# Side chain by side chain: a minibinder for a DUF3558 protein

The target is a DUF3558 domain-containing protein from the Mycobacteriaceae. The site in question is a set of beta strands and their surrounding loops, where hydrophobic side chains lie among polar and charged ones.

Target sequence: MLIRRLALGYAVVVLTACGSPISGVPVTSPLPTNSKGHTRITYEPCNEIPARVIAQQQLDSRPPEPNSINGAGVENYLCKYRAQSGYYLSVSASNYTLETDRQDATHWGYRDFEINGRKALSFYVSAPPRKDGCAIDVAASTGVYGVLVTDGLNGFAPYPDCLAAAQANIEAFMPYFPY

Starting design, a 72-residue minibinder: MDEKIRKEIIEVVKREVPEEVLEVIIQKVRENLYYLTVKTSEGTEFYIVTRDPDNPEKPYTLQDAGPPYILV

Backbone model:
Amino acid sequence: MLIRRLALGYAVVVLTACGSPISGVPVTSPLPTNSKGHTRITYEPCNEIPARVIAQQQLDSRPPEPNSINGAGVENYLCKYRAQSGYYLSVSASNYTLETDRQDATHWGYRDFEINGRKALSFYVSAPPRKDGCAIDVAASTGVYGVLVTDGLNGFAPYPDCLAAAQANIEAFMPYFPY
Amino acid sequence: MDEKIRKEIIEVVKREVPEEVLEVIIQKVRENLYYLTVKTSEGTEFYIVTRDPDNPEKPYTLQDAGPPYILV
């Protein structure tokens, strides 16, 4: 009884395994990669967040300003906004990881946390001990997506500090980041 | 840090940044690569400066910085 089913069960498992490993992504389905083998970023920070969300966050005192930093295996696309209160926020998309962020010697004050179940990292980007520039980044399968916030004439108003401004804005933007 | 390079970077910042520059803090990331915190009359800005000693007509390139920054 049990011995005969063992042979049939083994054959069924083999047939399933034979189909699945070949039909799927055997090793990897190639995500788009750049010439250095890193994942290519196809997210366009100035175009992926609806204008209504930008206006709702009061980040529309100036037209969106696209930028990119590409080279040495880096893809980093940005969109810079100016808040009605005067602080600046950039949305960023990159082909690196949160661990790469943590290894950057120009950042400090790293804190691991989660936003809506997604891994996040906050840090300051200003020269220590200054807190007039900060970031929150969220992990995704294609890289890291987040916000950079810097002070303006009225500090970070209406928010009490840099990370409070970053938190409120990334919560509004996160539905538009890839997973 | 080389004071000549520091002065040259400050000159580039003052020339290319449209706001009034109040303070420039320079952190050397590696040879010919610098990370800048620039205090302006309108707020704080962050830049990457790449130095190209082989290009005397454009020895410095100033670019906006943003996270994640992967120069380390």

All the structures here are computed, and each effect on binding comes from a calculation on the interface, with nothing measured at the bench. Every step alters the best design so far, called the parent, and is compared with it.

## T37I

What happens when T37, on the binder's second strand, becomes isoleucine? Predicted affinity is lower, and the starting design remains the parent. Threonine hydrogen-bonds to the backbone of target A127, and isoleucine has no hydroxyl to do the same. That is a plausible cause, though the variant cannot be placed reliably enough to check.

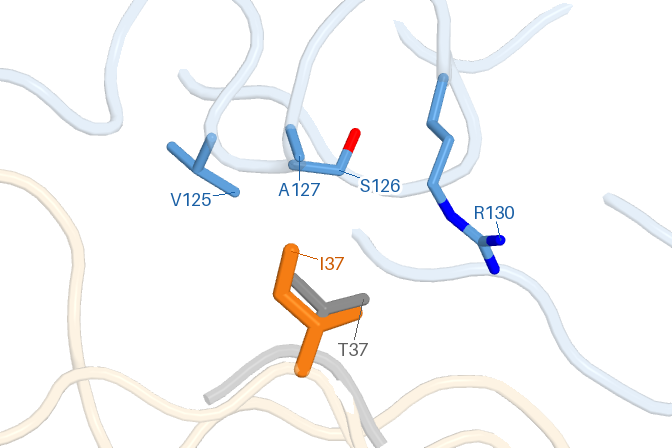
T37I, with the old side chain in gray, the new one in orange, and target V125, S126, A127 and R130 in blue. Dashes in these pictures mark polar contacts in a single prediction; the text goes by what most predictions agree on, which may be fewer bonds.

## D64A

Does trimming D64, on the binder's fourth strand, to alanine matter? The calculation sees little difference, so aspartate stays. It only grazes target N67, I69 and K80, and alanine still brushes the first two, so there may be little to lose. Contacts shift elsewhere, including loss of the bond from binder T37 to target A127, with no net effect.

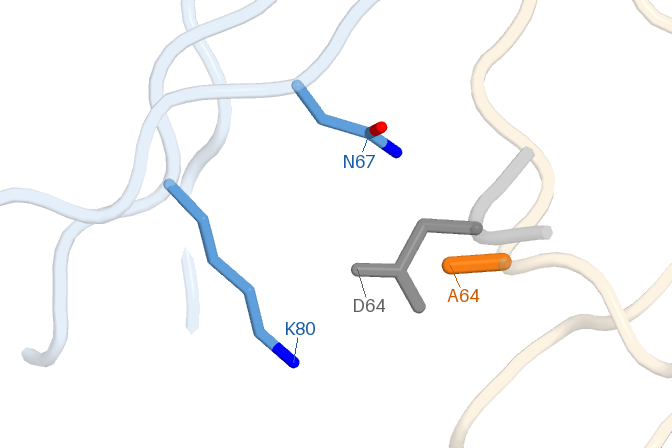
D64A beside target N67 and K80.

## F46L

How does leucine compare with F46 on the binder's third strand? F46L is strongly favored by the calculation and gives the new parent.

Phenylalanine lies against target V125, S126, G133 and T150, whereas leucine settles on V125, L148 and T150. Elsewhere, binder T37 meets target S126, binder I70 meets target D104, and binder E42 forms a salt bridge with target R82, though the binder's P67 and P68 give up some contacts. A smaller, more flexible hydrophobic side chain may let the whole binder seat better.

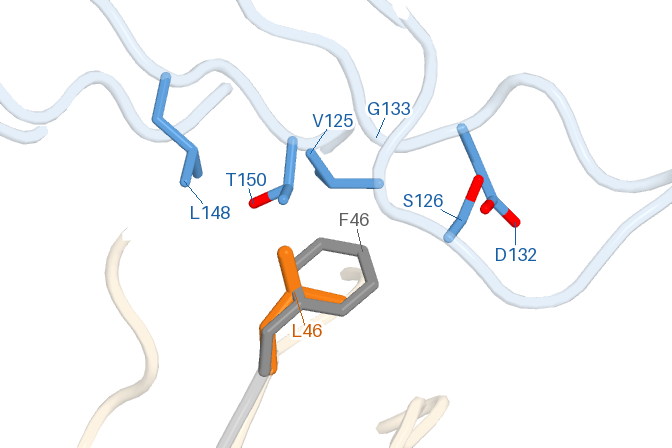
F46L among target V125, S126, G133, L148 and T150.

## L46V

What if binder position 46 shrinks further, with L46V? Predicted affinity is about the same, and leucine is retained. Valine touches the same target residues, V125, L148 and T150, while binder E45 picks up a salt bridge to target K80. The patch appears to accept either branched aliphatic side chain.

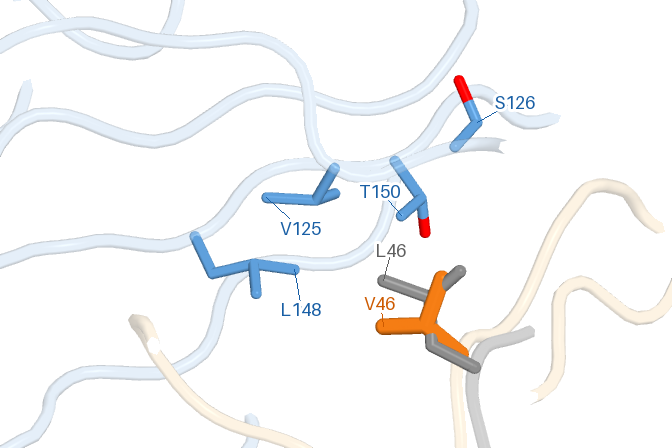
L46V with target V125, S126, L148 and T150.

## Y35Q

Can glutamine stand in for Y35 on the binder's second strand? The calculation disfavors Y35Q, so tyrosine stays.

The tyrosine rests on target T106 and V125 and hydrogen-bonds to the V125 backbone. Glutamine keeps that bond and adds one to T106, but no longer packs against V125. Binder I25 and T37 also lose contacts with the target loop at S126 and A127. The ring probably helps hold this loop in a way that extra polar contacts cannot.

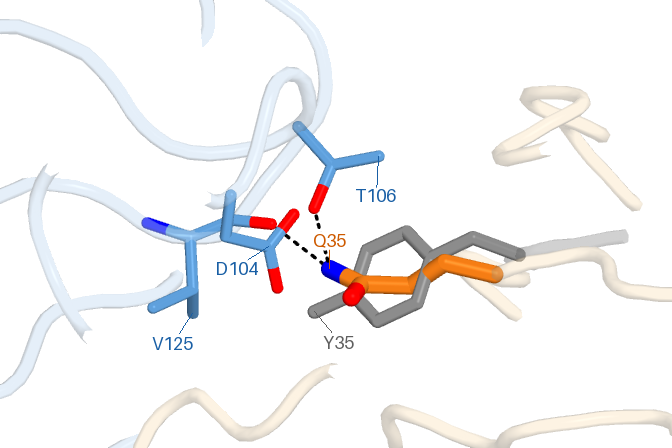
Y35Q next to target D104, T106 and V125.

## Y69F

Does Y69, in the binder's C-terminal loop, need its hydroxyl? Y69F leaves predicted affinity essentially unchanged and is not kept. Tyrosine uses its backbone to hydrogen-bond with target D104. With phenylalanine, the backbone bonds to target Y96 and the residue leans on target I69, apparently an even trade.

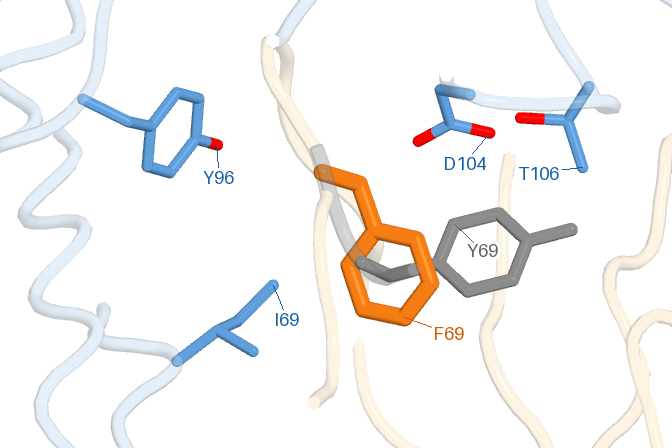
Binder Y69F with target I69, Y96, D104 and T106.

## T37I on the L46 parent

How does T37I fare now that the binder carries L46? It is again disfavored by the calculation, and threonine stays. Isoleucine fits against target S126 and A127, but threonine's hydrogen bond to the A127 backbone is gone, and binder Y35 stops packing against target V125. Covering a backbone polar group with hydrocarbon is generally costly, which could explain both T37I results.

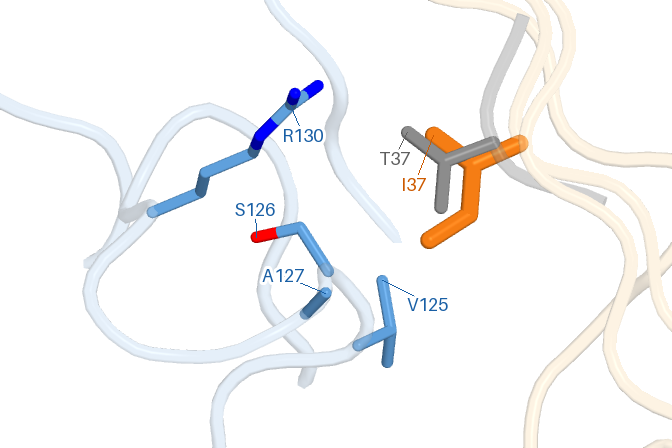
T37I against target V125, S126, A127 and R130.

## Q27Y/L46F

What do two aromatic residues, Q27Y/L46F, do to the binder? Predicted affinity is far lower, and the pair is dropped.

In the parent, first-strand Q27 touches target A127, and binder L46 sits on target V125, L148 and T150. The variant has no trustworthy modelled arrangement to compare. Undoing F46L is a likely contributor, but the share due to Q27Y is unknown.

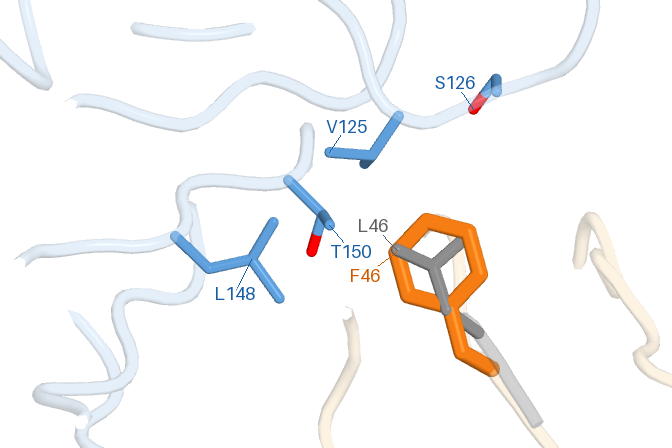
L46F, one half of the pair, with target V125, S126, L148 and T150.

## D64E/P68G

What comes of a longer acid and a more flexible loop, D64E/P68G? Predicted affinity is higher, and both substitutions pass into the parent.

Binder D64 by now forms a salt bridge with target K80, and glutamate preserves it. Binder P68 presses against target Y96, T100 and D104, whereas glycine makes backbone hydrogen bonds to target Y96 and H107. Glycine may permit a loop shape that proline forbids, or glutamate may reach the lysine more comfortably. Neither is tested alone.

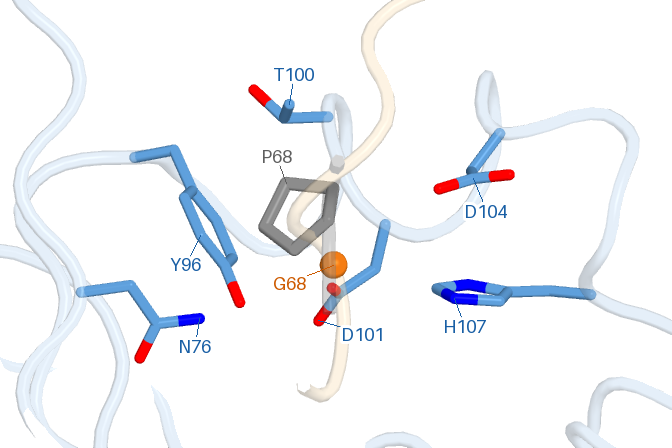
P68G near target N76, Y96, T100, D104 and H107.

## V72Y

Does a larger final residue, V72Y, change the binder's prospects? The calculation is indifferent, and valine remains. Valine has no consistent partner in this parent, while tyrosine reaches target V74. At the same time, binder L71 loses touch with target T100, so gain and loss may cancel.

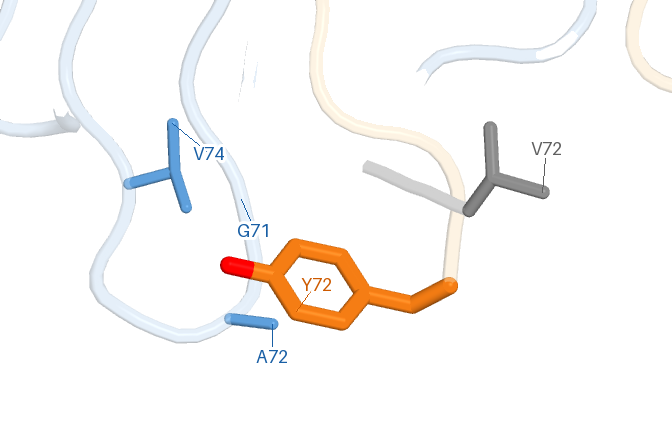
V72Y near target G71, A72 and V74, with the old binder superimposed on the new pose.

## I25W/E64K

How does the binder respond to added bulk and a reversed charge, I25W/E64K? Predicted affinity falls, leaving the parent as it is.

On the first strand, tryptophan covers the same target residues as isoleucine, A127 and R130. Binder K64 finds a salt bridge with target E65, but puts a positive charge beside target K80, the glutamate's former partner. The bridge from binder E42 to target R82 also disappears. Repulsion is a reasonable suspect, although the tryptophan may contribute.

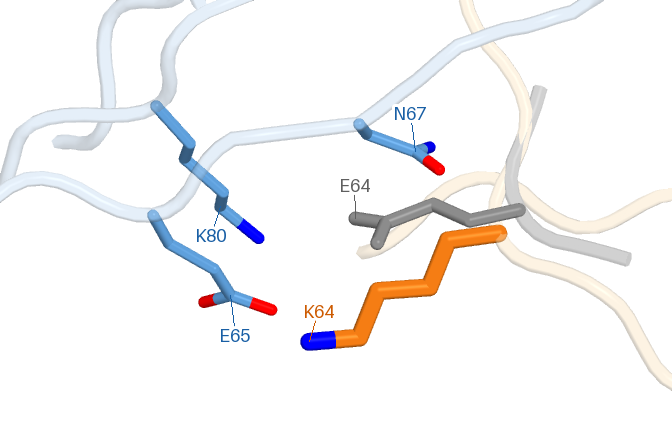
E64K among target E65, N67 and K80.

## I70V

Is the binder's C-terminal loop sensitive to losing one carbon, as in I70V? Predicted affinity hardly moves, and isoleucine is kept. It contacts target D104 and T106, while valine lets go of T106 and adds a backbone hydrogen bond to D104. The longer reach seems dispensable.

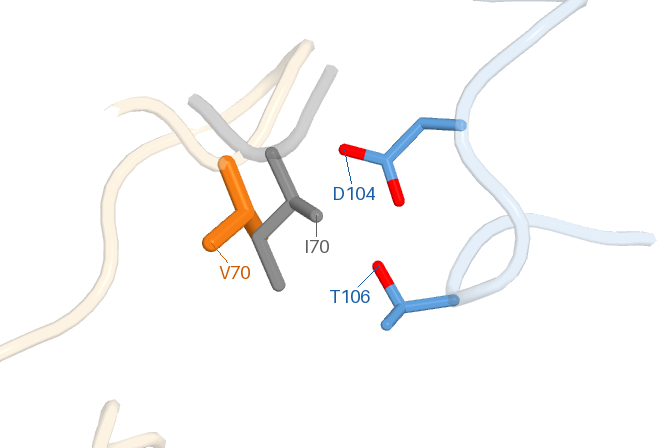
I70V beside target D104 and T106.

## P67Y

What about tyrosine in place of the binder's loop residue P67? The calculation rates the two alike, so proline stays.

Proline touches target L148, with backbone hydrogen bonds to target N76 and Y96. Tyrosine loses the Y96 bond, but spreads onto target S92, A135 and D137 and bonds to the V147 backbone. The contacts alone do not explain why this wider footprint earns nothing.

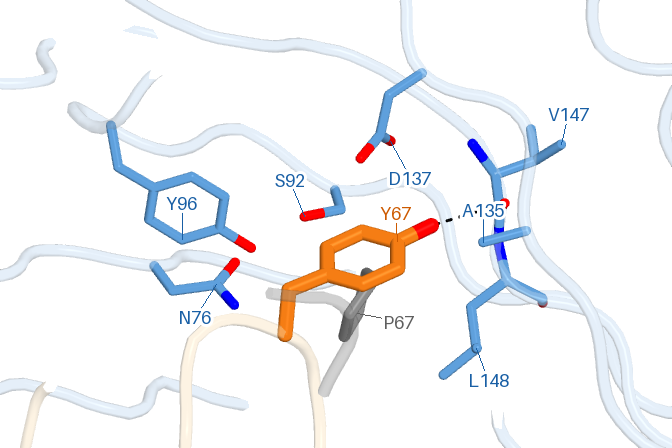
P67Y with target N76, S92, Y96, A135, D137, V147 and L148.

## E23Y

Must E23, on the binder's first strand, be charged? With E23Y, predicted affinity holds level, and the parent is unchanged. Glutamate forms a salt bridge with target R130. Tyrosine hydrogen-bonds to that arginine and lies against it, which appears to be an equally acceptable way of engaging it.

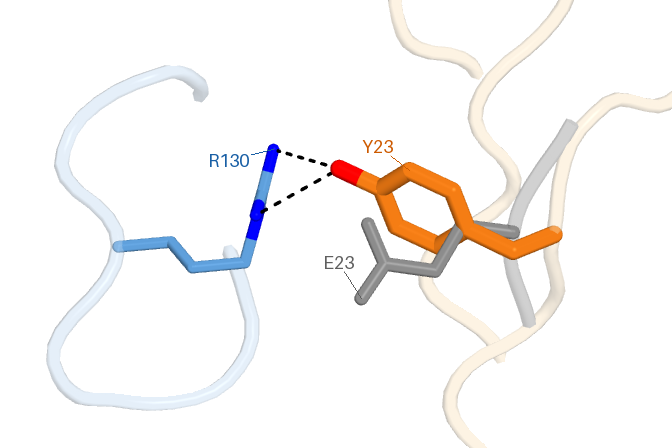
E23Y facing target R130.

## K39R

Does it matter whether binder position 39, on the second strand, holds lysine or arginine? K39R is neither favored nor disfavored by the calculation, and lysine stays. In this parent, lysine only skims target R130 and D151. Arginine lies against R130, but the closeness of like charges may offset the added contact.

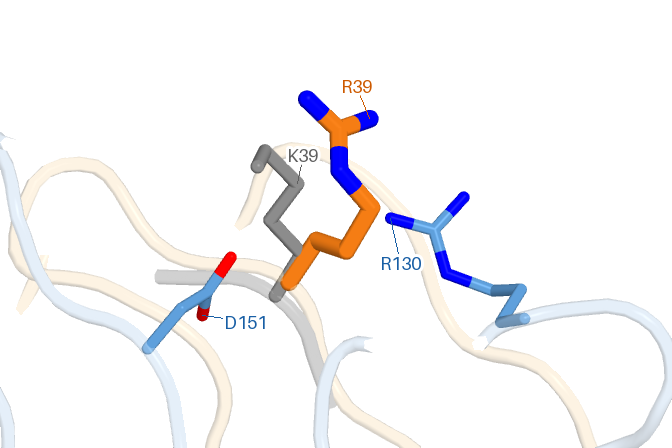
K39R near target R130 and D151.

## Q27W/G68S

What follows from enlarging two binder residues with Q27W/G68S? The pair is disfavored by the calculation and set aside.

Tryptophan extends glutamine's contact with target A127 to T106 and P128, but binder T37 loses its hold on target S126 and the A127 backbone. Serine touches target Y96 without glycine's backbone hydrogen bonds to Y96 and H107. Both regions trade hydrogen bonds for packing, and either could be responsible.

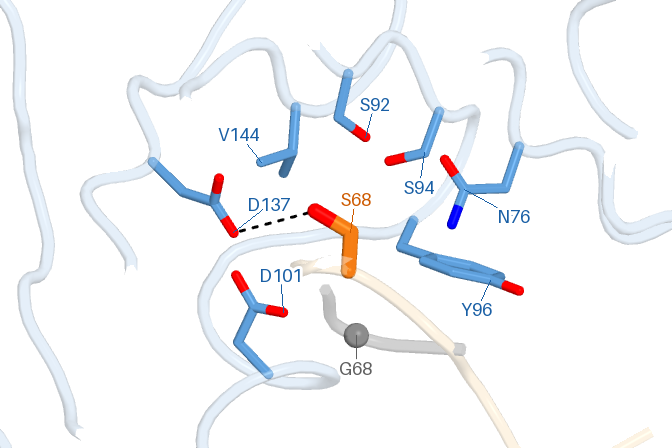
G68S among target N76, S92, S94, Y96, D101, D137 and V144.

## Y69S

What if binder position 69 loses its ring altogether, through Y69S? The calculation favors it, and this variant becomes the parent.

Tyrosine rests on target I69, which serine scarcely reaches. The new contacts arise further along the loop, where binder L71 meets target Y96 and binder V72 takes over target I69. Since phenylalanine made little difference on an earlier parent, the likely explanation is that removing the ring gives the hydrophobic tail room to settle.

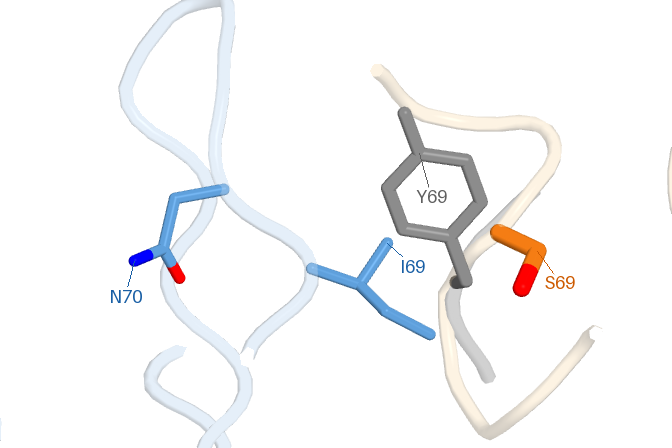
Binder Y69S beside target I69 and N70.

## E64Q/L71I

How do two conservative substitutions, E64Q/L71I, affect the binder? Predicted affinity is lower, and neither is kept. Glutamine reduces the salt bridge with target K80 to a neutral hydrogen bond. Isoleucine retains leucine's contacts with target V74 and Y96 but misses T100. Lost charge, altered shape or both could account for the result.

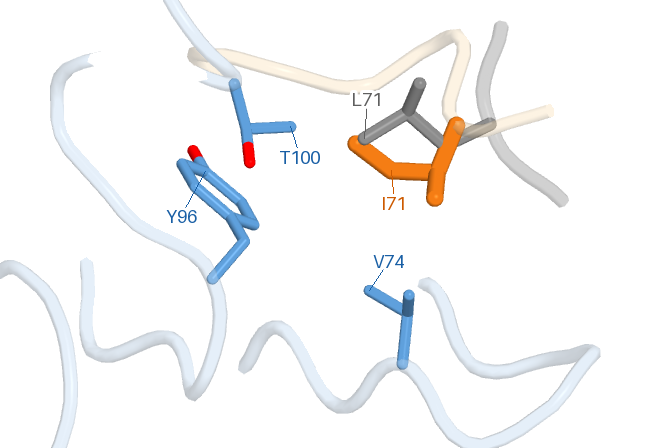
L71I against target V74, Y96 and T100.

## The resulting design

The best design of the series carries F46L/D64E/P68G/Y69S, and its predicted affinity is far higher than that of the start.

Final sequence: MDEKIRKEIIEVVKREVPEEVLEVIIQKVRENLYYLTVKTSEGTELYIVTRDPDNPEKPYTLQEAGPGSILV

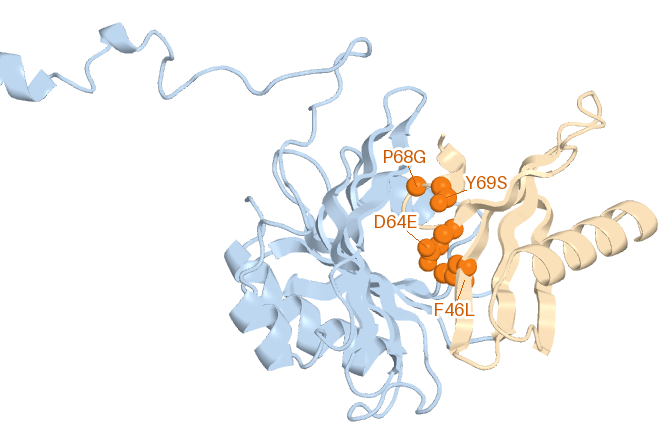
The final complex, with the target in pale blue, the binder in pale orange and the side chains that differ from the start as orange spheres.

## What this target wants

On the target patch around V125 and T150, the predictions favor leucine or valine at binder position 46, with phenylalanine well behind leucine. Along the target loop from V125 to A127, they favor binder Y35 and T37, which combine packing with hydrogen bonds to the backbone. Binder T44 bonds to target T150 and D151 in the model, but is never varied.

Near target K80, the best design has glutamate at binder position 64. The case for that charge is only suggestive, since it rests on paired substitutions and D64A is neutral in the starting design. Around target R130 there is latitude: binder position 23 accepts glutamate or tyrosine, and position 39 lysine or arginine.

In the binder's C-terminal loop, the predictions favor small residues, G68 (introduced alongside E64) and S69, followed by a hydrophobic tail that lies on target I69, V74, Y96 and T100. Extra aromatic bulk brings no computed gain at binder positions 67 or 72, and every pair that puts a ring at 25 or 27 is disfavored. The clearest things to avoid in the binder, by these predictions, are phenylalanine at 46, isoleucine in place of the hydroxyl-bearing T37, and glutamine in place of the ring of Y35.